The target was a DUF4232 domain-containing protein from Pseudonocardiaceae.

Target sequence: MPATTPSDAGDDNCTANDVRLELGQGDAGAGSRYRPLRITNVSGTPCTVRGFPGVSYVAGDDEHQVGGAAVHEGDDGAPVRLATGETAAATIQLVNVHNYDPAQCRPTPVRGLRVYLPQGTASKFVPDPGTGCASTDIPGHQLSVKSVHPA

Starting binder sequence: SKLEDFVKELKELHPRMMALAKKRIKEEYESLSDKEFIDLLFNILKNFERNMKWYQKKMGVSDEEAAPVIEKQKILFAKELFEFAYKVRQ

Folding the sequences together gives this model.
Amino acid sequence: MPATTPSDAGDDNCTANDVRLELGQGDAGAGSRYRPLRITNVSGTPCTVRGFPGVSYVAGDDEHQVGGAAVHEGDDGAPVRLATGETAAATIQLVNVHNYDPAQCRPTPVRGLRVYLPQGTASKFVPDPGTGCASTDIPGHQLSVKSVHPA
Amino acid sequence: SKLEDFVKELKELHPRMMALAKKRIKEEYESLSDKEFIDLLFNILKNFERNMKWYQKKMGVSDEEAAPVIEKQKILFAKELFEFAYKVRQ
């Protein structure tokens, strides 16, 4: 009665086409907002997601990156297995860019976020109009992201 | 000198950061509890200090030479910030 290994059945990493991404309401503080990035498996098969999404601001019709991508905060976390319809989440910190000298930040309108799943090579756009720093030469970061967890 | 340039930079930084602070206070003060408002003010002051230290590092000024300049400028910024906040909250 040997069982097959998990790697043979439905353990592939979630890809961009497997998921729907949504940015939830979250909480706000004096210097940042903290919003969940929700990742829902909308494919016909289970998939696994683990680690830190890639997150950056984008602007313009060409969706060019504005400023630095999110820094990773916290632990890698455990893998999250998503059956069809199940959701994982990763907390995104959006730093208020007006915490920074405007001469250095160069505040710039953005259309939203470009998101890569952990281990993914294709991105998805998540609409979220706002303001980013065009410069990476600032005393901190404009975005951070924690690893995925079950939602 | 590097120190003189640093002092000049901080004097120019002050009004840029103060203008942003005053705008944010005007936009948000009515929606904040007293505790949230105080937290905002201390966050603004902390950010000003962070930006001054960033300029110190960028311009190559030692901690020994920068410390009294930063402390003086932080006190000036805090006085202006809290005076403005008091007027608005009244």

All structures and outcomes described here were computed by structure prediction, and none was measured.

## Variant 1: R16K, R24F, Y55E

Relative to the starting design, the first parent, predicted binding deteriorated sharply with R16K, R24F and Y55E. On binder helix 1, Arg16 had formed a salt bridge with target Asp101, and Arg24 a hydrogen bond to the backbone of target Ala30. On helix 2, Tyr55 had hydrogen-bonded to target Asp101 and Gln104. The variant could not be placed reliably, and the individual effects were not separable.

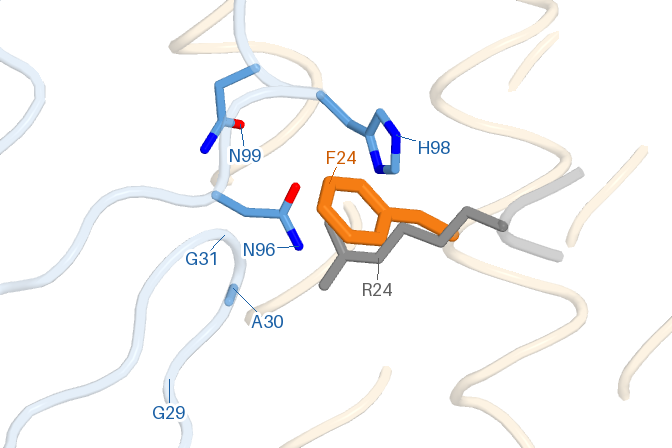
R24F near target Ala30, Asn96 and His98, with the old side chain in gray, the new one in orange and target residues in blue. In every panel, a dashed line is a polar contact in that particular model; a bond that most other predictions lack is treated as absent in the text.

## Variant 2: R16K

R16K alone appeared highly detrimental to predicted binding, leaving no dependable model of the complex. Besides pairing with target Asp101, binder Arg16 had rested against target Pro102 and Ala103. Lysine kept the charge, so arginine's reach and flat guanidinium group probably mattered as well.

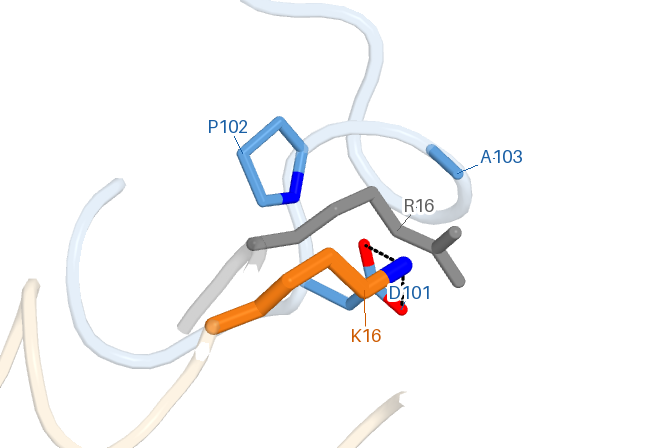
R16K beside target Asp101, Pro102 and Ala103.

## Variant 3: K58F

The K58F variant was predicted to bind far worse, and its position on the target was uncertain. Lys58, on binder helix 2, had only grazed target Gln104 and Asp137. Such light contact did not explain the loss, though a positive charge near the aspartate may have helped.

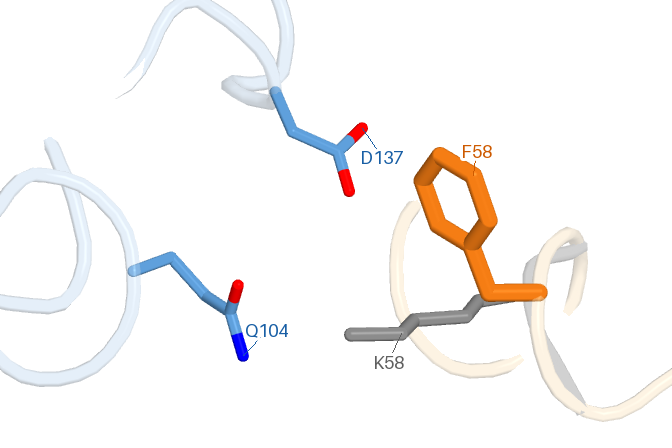
K58F near target Gln104 and Asp137, with the variant superimposed on the parent's pose.

## Variant 4: M17R

With M17R, modelled binding fell steeply and no reliable arrangement emerged. Met17, on binder helix 1, had lain against target Tyr100 and Asp101. Arginine could in principle pair with that aspartate, but the site seemed to need methionine's slim, flexible, nonpolar chain.

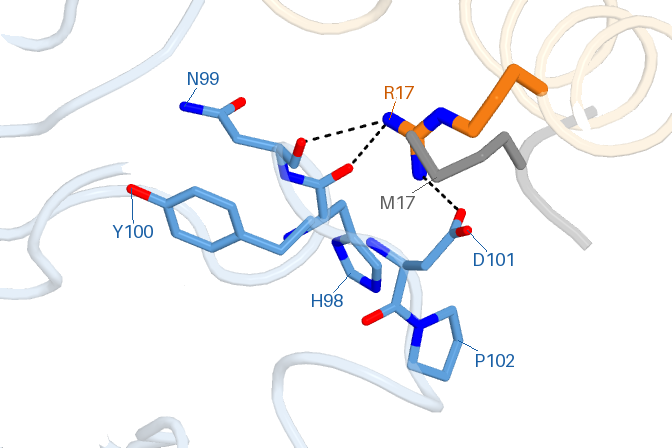
M17R beside target Tyr100 and Asp101.

## Variant 5: R24E

R24E appeared inconsequential for predicted binding and was not kept. Binder Arg24's hydrogen bond to the target Ala30 backbone gave way to one between Glu24 and target Asn96. Tolerance of a charge reversal suggested an adaptable position with alternative polar partners in reach.

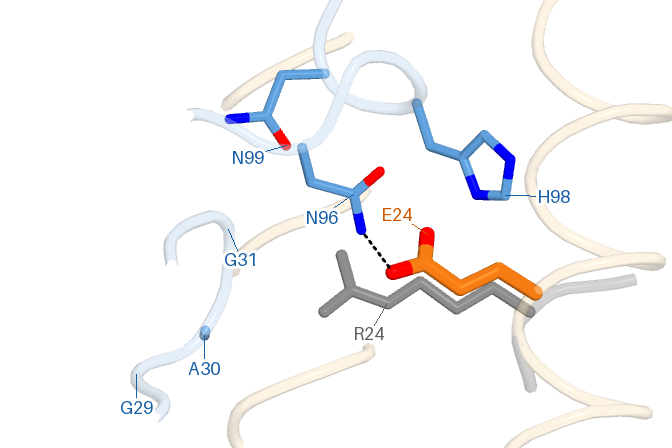
R24E near target Ala30 and Asn96.

## Variant 6: M17K, L20I, R50N

The variant carrying M17K, L20I and R50N was expected to bind much worse and had no trustworthy pose. In the parent, Met17 had touched target Tyr100 and Asp101, Leu20 on helix 1 had covered target His98 and Pro102, and Arg50 on helix 2 had leaned on target Pro139. The positive charge at binder position 17 echoed M17R, but any of the edits could have contributed.

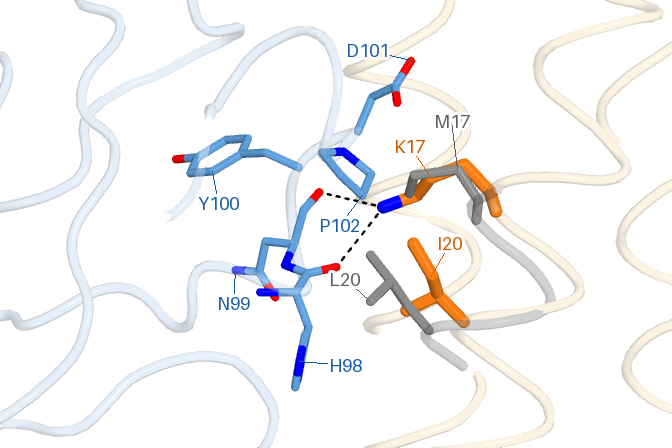
M17K and L20I beside the target stretch from His98 to Pro102.

## Variant 7: L13Y

Computed binding dropped markedly with L13Y, on binder helix 1. Tyr13 still touched target Asp101, as leucine had. However, binder Arg16 lost contact with target Pro102, and binder Asn51, on helix 2, lost both its packing against target Tyr100 and its hydrogen bond to the Asp101 backbone. A new bond from binder Arg50 to the target Pro139 backbone did not compensate. The larger ring probably displaced this part of the interface.

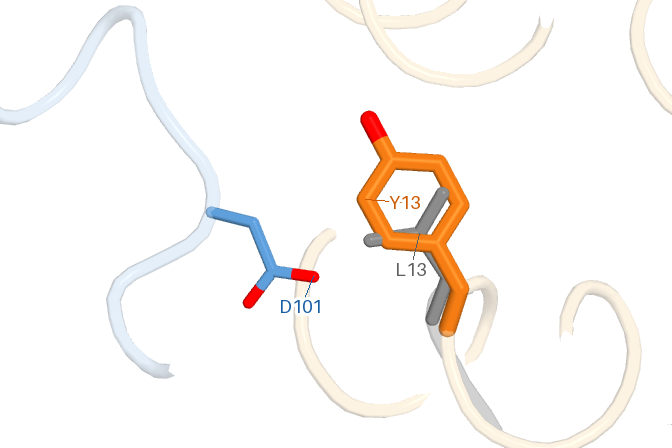
L13Y beside target Asp101.

## Variant 8: R16F, L40V, N43F

Together, R16F, L40V and N43F appeared very damaging to predicted binding, and the complex could not be modelled with confidence. On binder helix 2, Asn43 had rested on target Ala30 and Leu40 had just brushed it. Phenylalanine at binder position 16 could not form the salt bridge to target Asp101, a plausible cause that left the other edits' effects unknown.

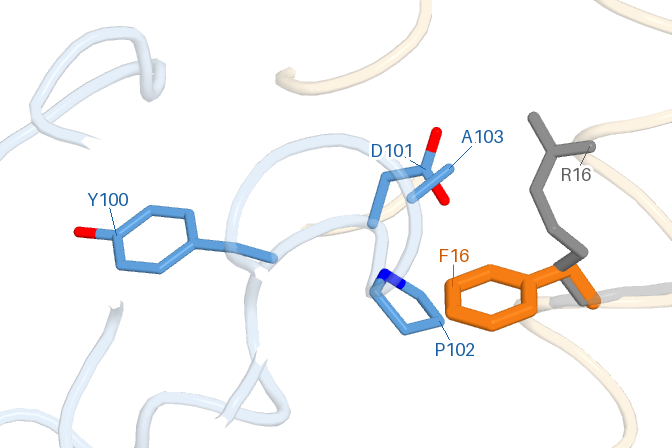
R16F near target Asp101, Pro102 and Ala103, with the variant superimposed on the parent's pose.

## Variant 9: L13R, L20E, N51Q

The L13R, L20E and N51Q variant was predicted to bind far more weakly. Binder Arg13 gained a salt bridge with target Asp101, but binder Arg16 and Tyr55 lost their bonds to that residue. Binder Glu20 touched target Pro102 but no longer His98. Binder Asn51 had hydrogen-bonded to the backbone of target Asn99 and Asp101, whereas the longer Gln51 met target Gln104 and Pro139. The new salt bridge thus seemed a poor trade for the established network.

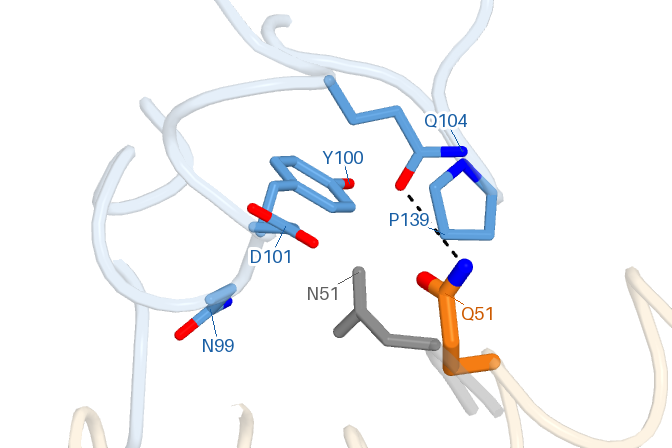
N51Q among target Asn99, Asp101, Gln104 and Pro139.

## Variant 10: R16Y, N51H, W54V

Predicted binding deteriorated severely with R16Y, N51H and W54V, and no credible pose was found. The edits replaced the binder's salt-bridging Arg16, its backbone-binding Asn51, and Trp54 on helix 2, which had spanned target Gln104, Asp137, Ile138 and Pro139. Valine offered much less surface than tryptophan, but its share of the loss was not isolated.

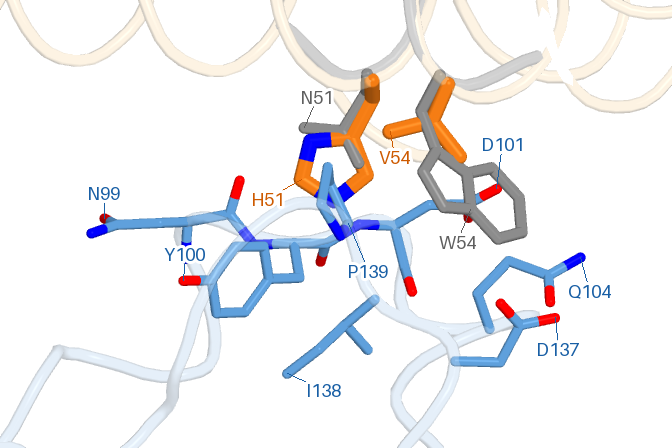
N51H and W54V near target Tyr100, Gln104 and Pro139, with the variant superimposed on the parent's pose.

## Variant 11: M17L

M17L appeared strongly detrimental to modelled binding. Binder Leu17 kept contact with target Asp101 but not Tyr100. Binder Asn51 also came away from that tyrosine, and binder Arg50 from target Pro139. Since leucine is also hydrophobic, methionine's longer, unbranched shape was probably important.

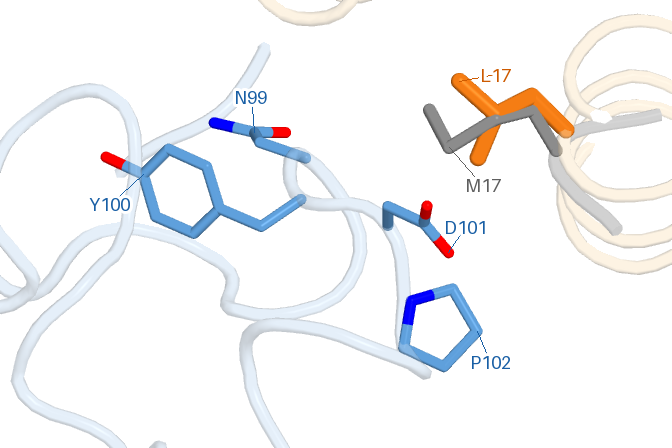
M17L beside target Tyr100 and Asp101.

## Variant 12: K58N

The K58N variant was expected to bind much worse. Binder Lys58's faint contact with target Gln104 and Asp137 disappeared, as Asn58 made no lasting contact. As with K58F, the contacts hardly accounted for the result, but both edits removed a long, positive side chain near an aspartate.

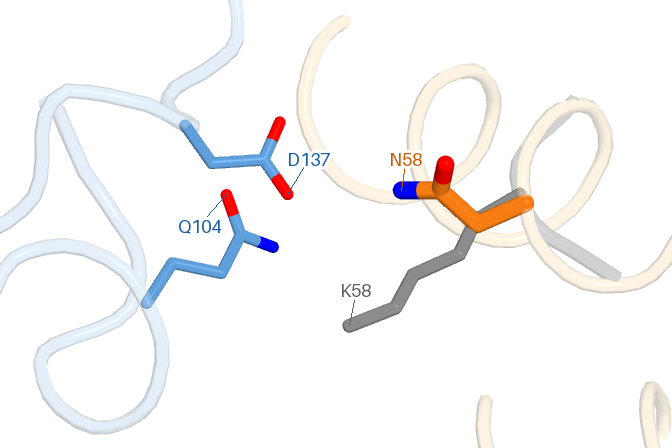
K58N near target Gln104 and Asp137.

## Variant 13: L13K, R16N, M17Q

Against the parent, computed binding declined steeply with L13K, R16N and M17Q. Binder Gln17 hydrogen-bonded to target Asp101, but Lys13 and Asn16 held no steady contact with the target. Binder Leu20 left target His98, and binder Asn51 lost its hold on target Asn99 and Tyr100. Although binder Arg50 gained a bond to the target Pro139 backbone, the packing around target Asp101 seemed to have come apart.

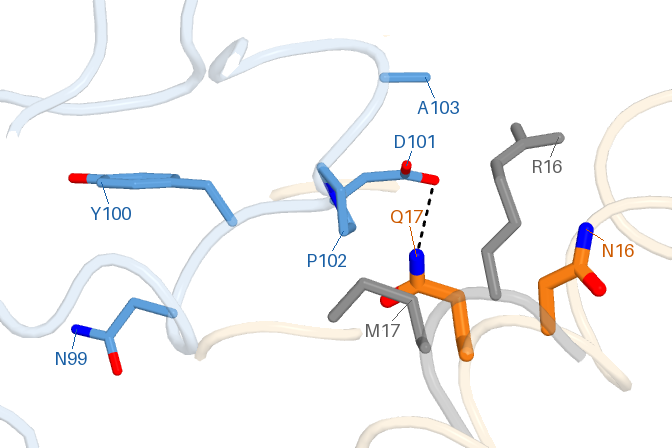
M17Q and R16N near target Tyr100, Asp101 and Pro102.

## Variant 14: R50M

R50M appeared beneficial to predicted binding, and this variant became the parent. Binder Arg50 had packed only against target Pro139, whereas Met50 reached target Tyr100 as well. A flexible, uncharged chain likely suited the space between these rings. In this design, binder Lys58 also formed a salt bridge with target Asp137.

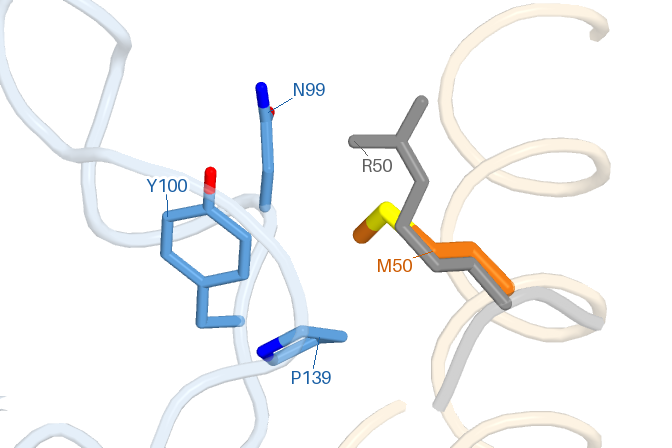
R50M beside target Tyr100 and Pro139.

## Variant 15: R16H, M50Q, K58E

The variant with R16H, M50Q and K58E was predicted to bind far worse than the R50M parent, with no reliable placement. It removed the binder arginine paired with target Asp101, made the side chain facing target Tyr100 and Pro139 polar, and replaced the lysine paired with target Asp137 by an acid. Each change was a plausible cause.

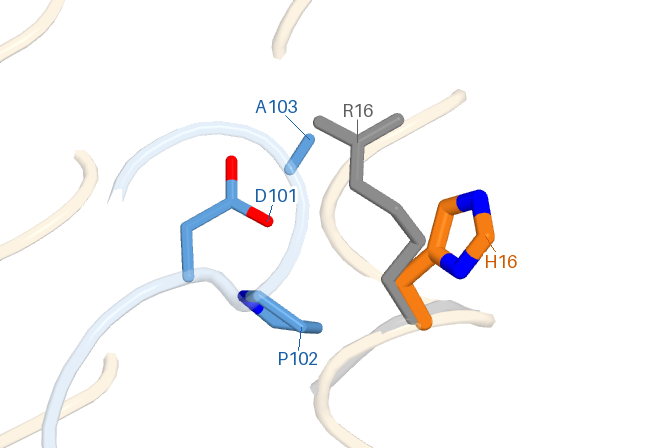
R16H near target Asp101, Pro102 and Ala103, with the variant superimposed on the parent's pose.

## Variant 16: L20N, K23E, R24Q

Relative to the R50M parent, predicted binding improved with L20N, K23E and R24Q, and these helix 1 edits were kept. Binder Asn20 retained leucine's packing against target His98 and Pro102 and added hydrogen bonds to the backbone of His98 and Tyr100. Binder Lys23 had made no steady contact, but Glu23 hydrogen-bonded to and packed against target His98. Binder Gln24 gave up the bond to target Ala30 and also settled against His98. This polar cluster around the histidine probably explained the gain, though no single edit could be credited.

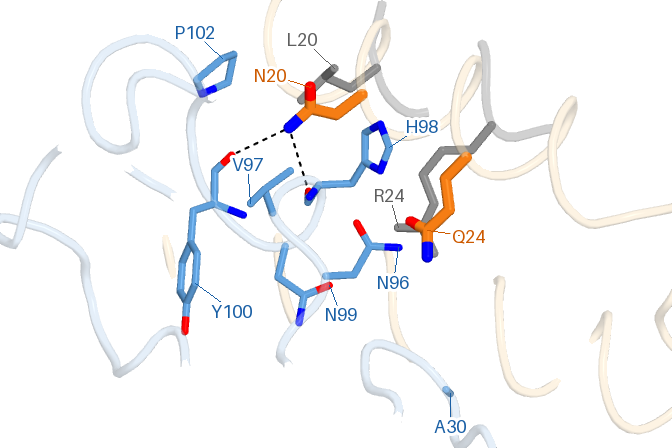
L20N and R24Q near target His98, Tyr100 and Pro102.

## What the predictions favored

The best design combined L20N, K23E, R24Q and R50M. Its interface was modelled with confidence, and it was predicted to bind far better than the starting design.

Final binder sequence: SKLEDFVKELKELHPRMMANAKEQIKEEYESLSDKEFIDLLFNILKNFEMNMKWYQKKMGVSDEEAAPVIEKQKILFAKELFEFAYKVRQ

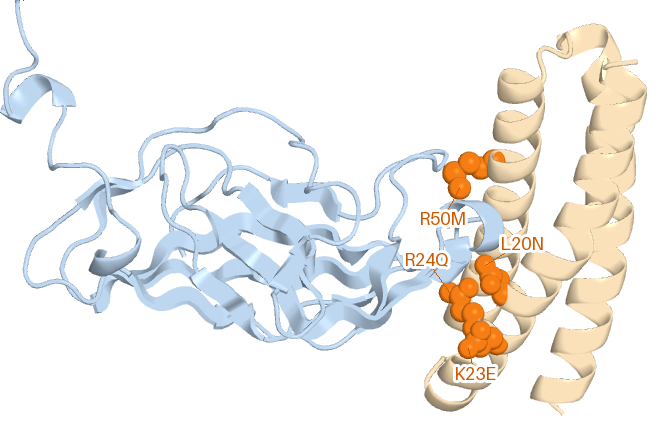
The final complex, with the target in pale blue, the binder in pale orange and side chains that differ from the start as orange spheres.

The interface centered on the target stretch from His98 to Gln104. Around target Asp101, the predictions favored the binder's original residues: arginine at 16 for the salt bridge, unbranched methionine at 17 and compact leucine at 13. Binder Asn47 and Asn51 supplied short amides for hydrogen bonds to target Asn99 and the nearby backbone, while Tyr55 bonded to target Asp101 and Gln104. Binder Trp54 covered target Asp137 to Pro139. These helix 2 residues were never edited singly, so their case rested mainly on contacts.

The predictions also favored nonpolar methionine at binder position 50, against target Tyr100 and Pro139, and lysine at 58, near target Asp137. Target His98 was well served by binder Asn20, Glu23 and Gln24 as a set. Changes to avoid were a bulky ring at binder position 13, loss of the lysine at 58, and even conservative swaps at 16 and 17. New polar bonds to target Asp101 did not pay off when the existing network around it was lost.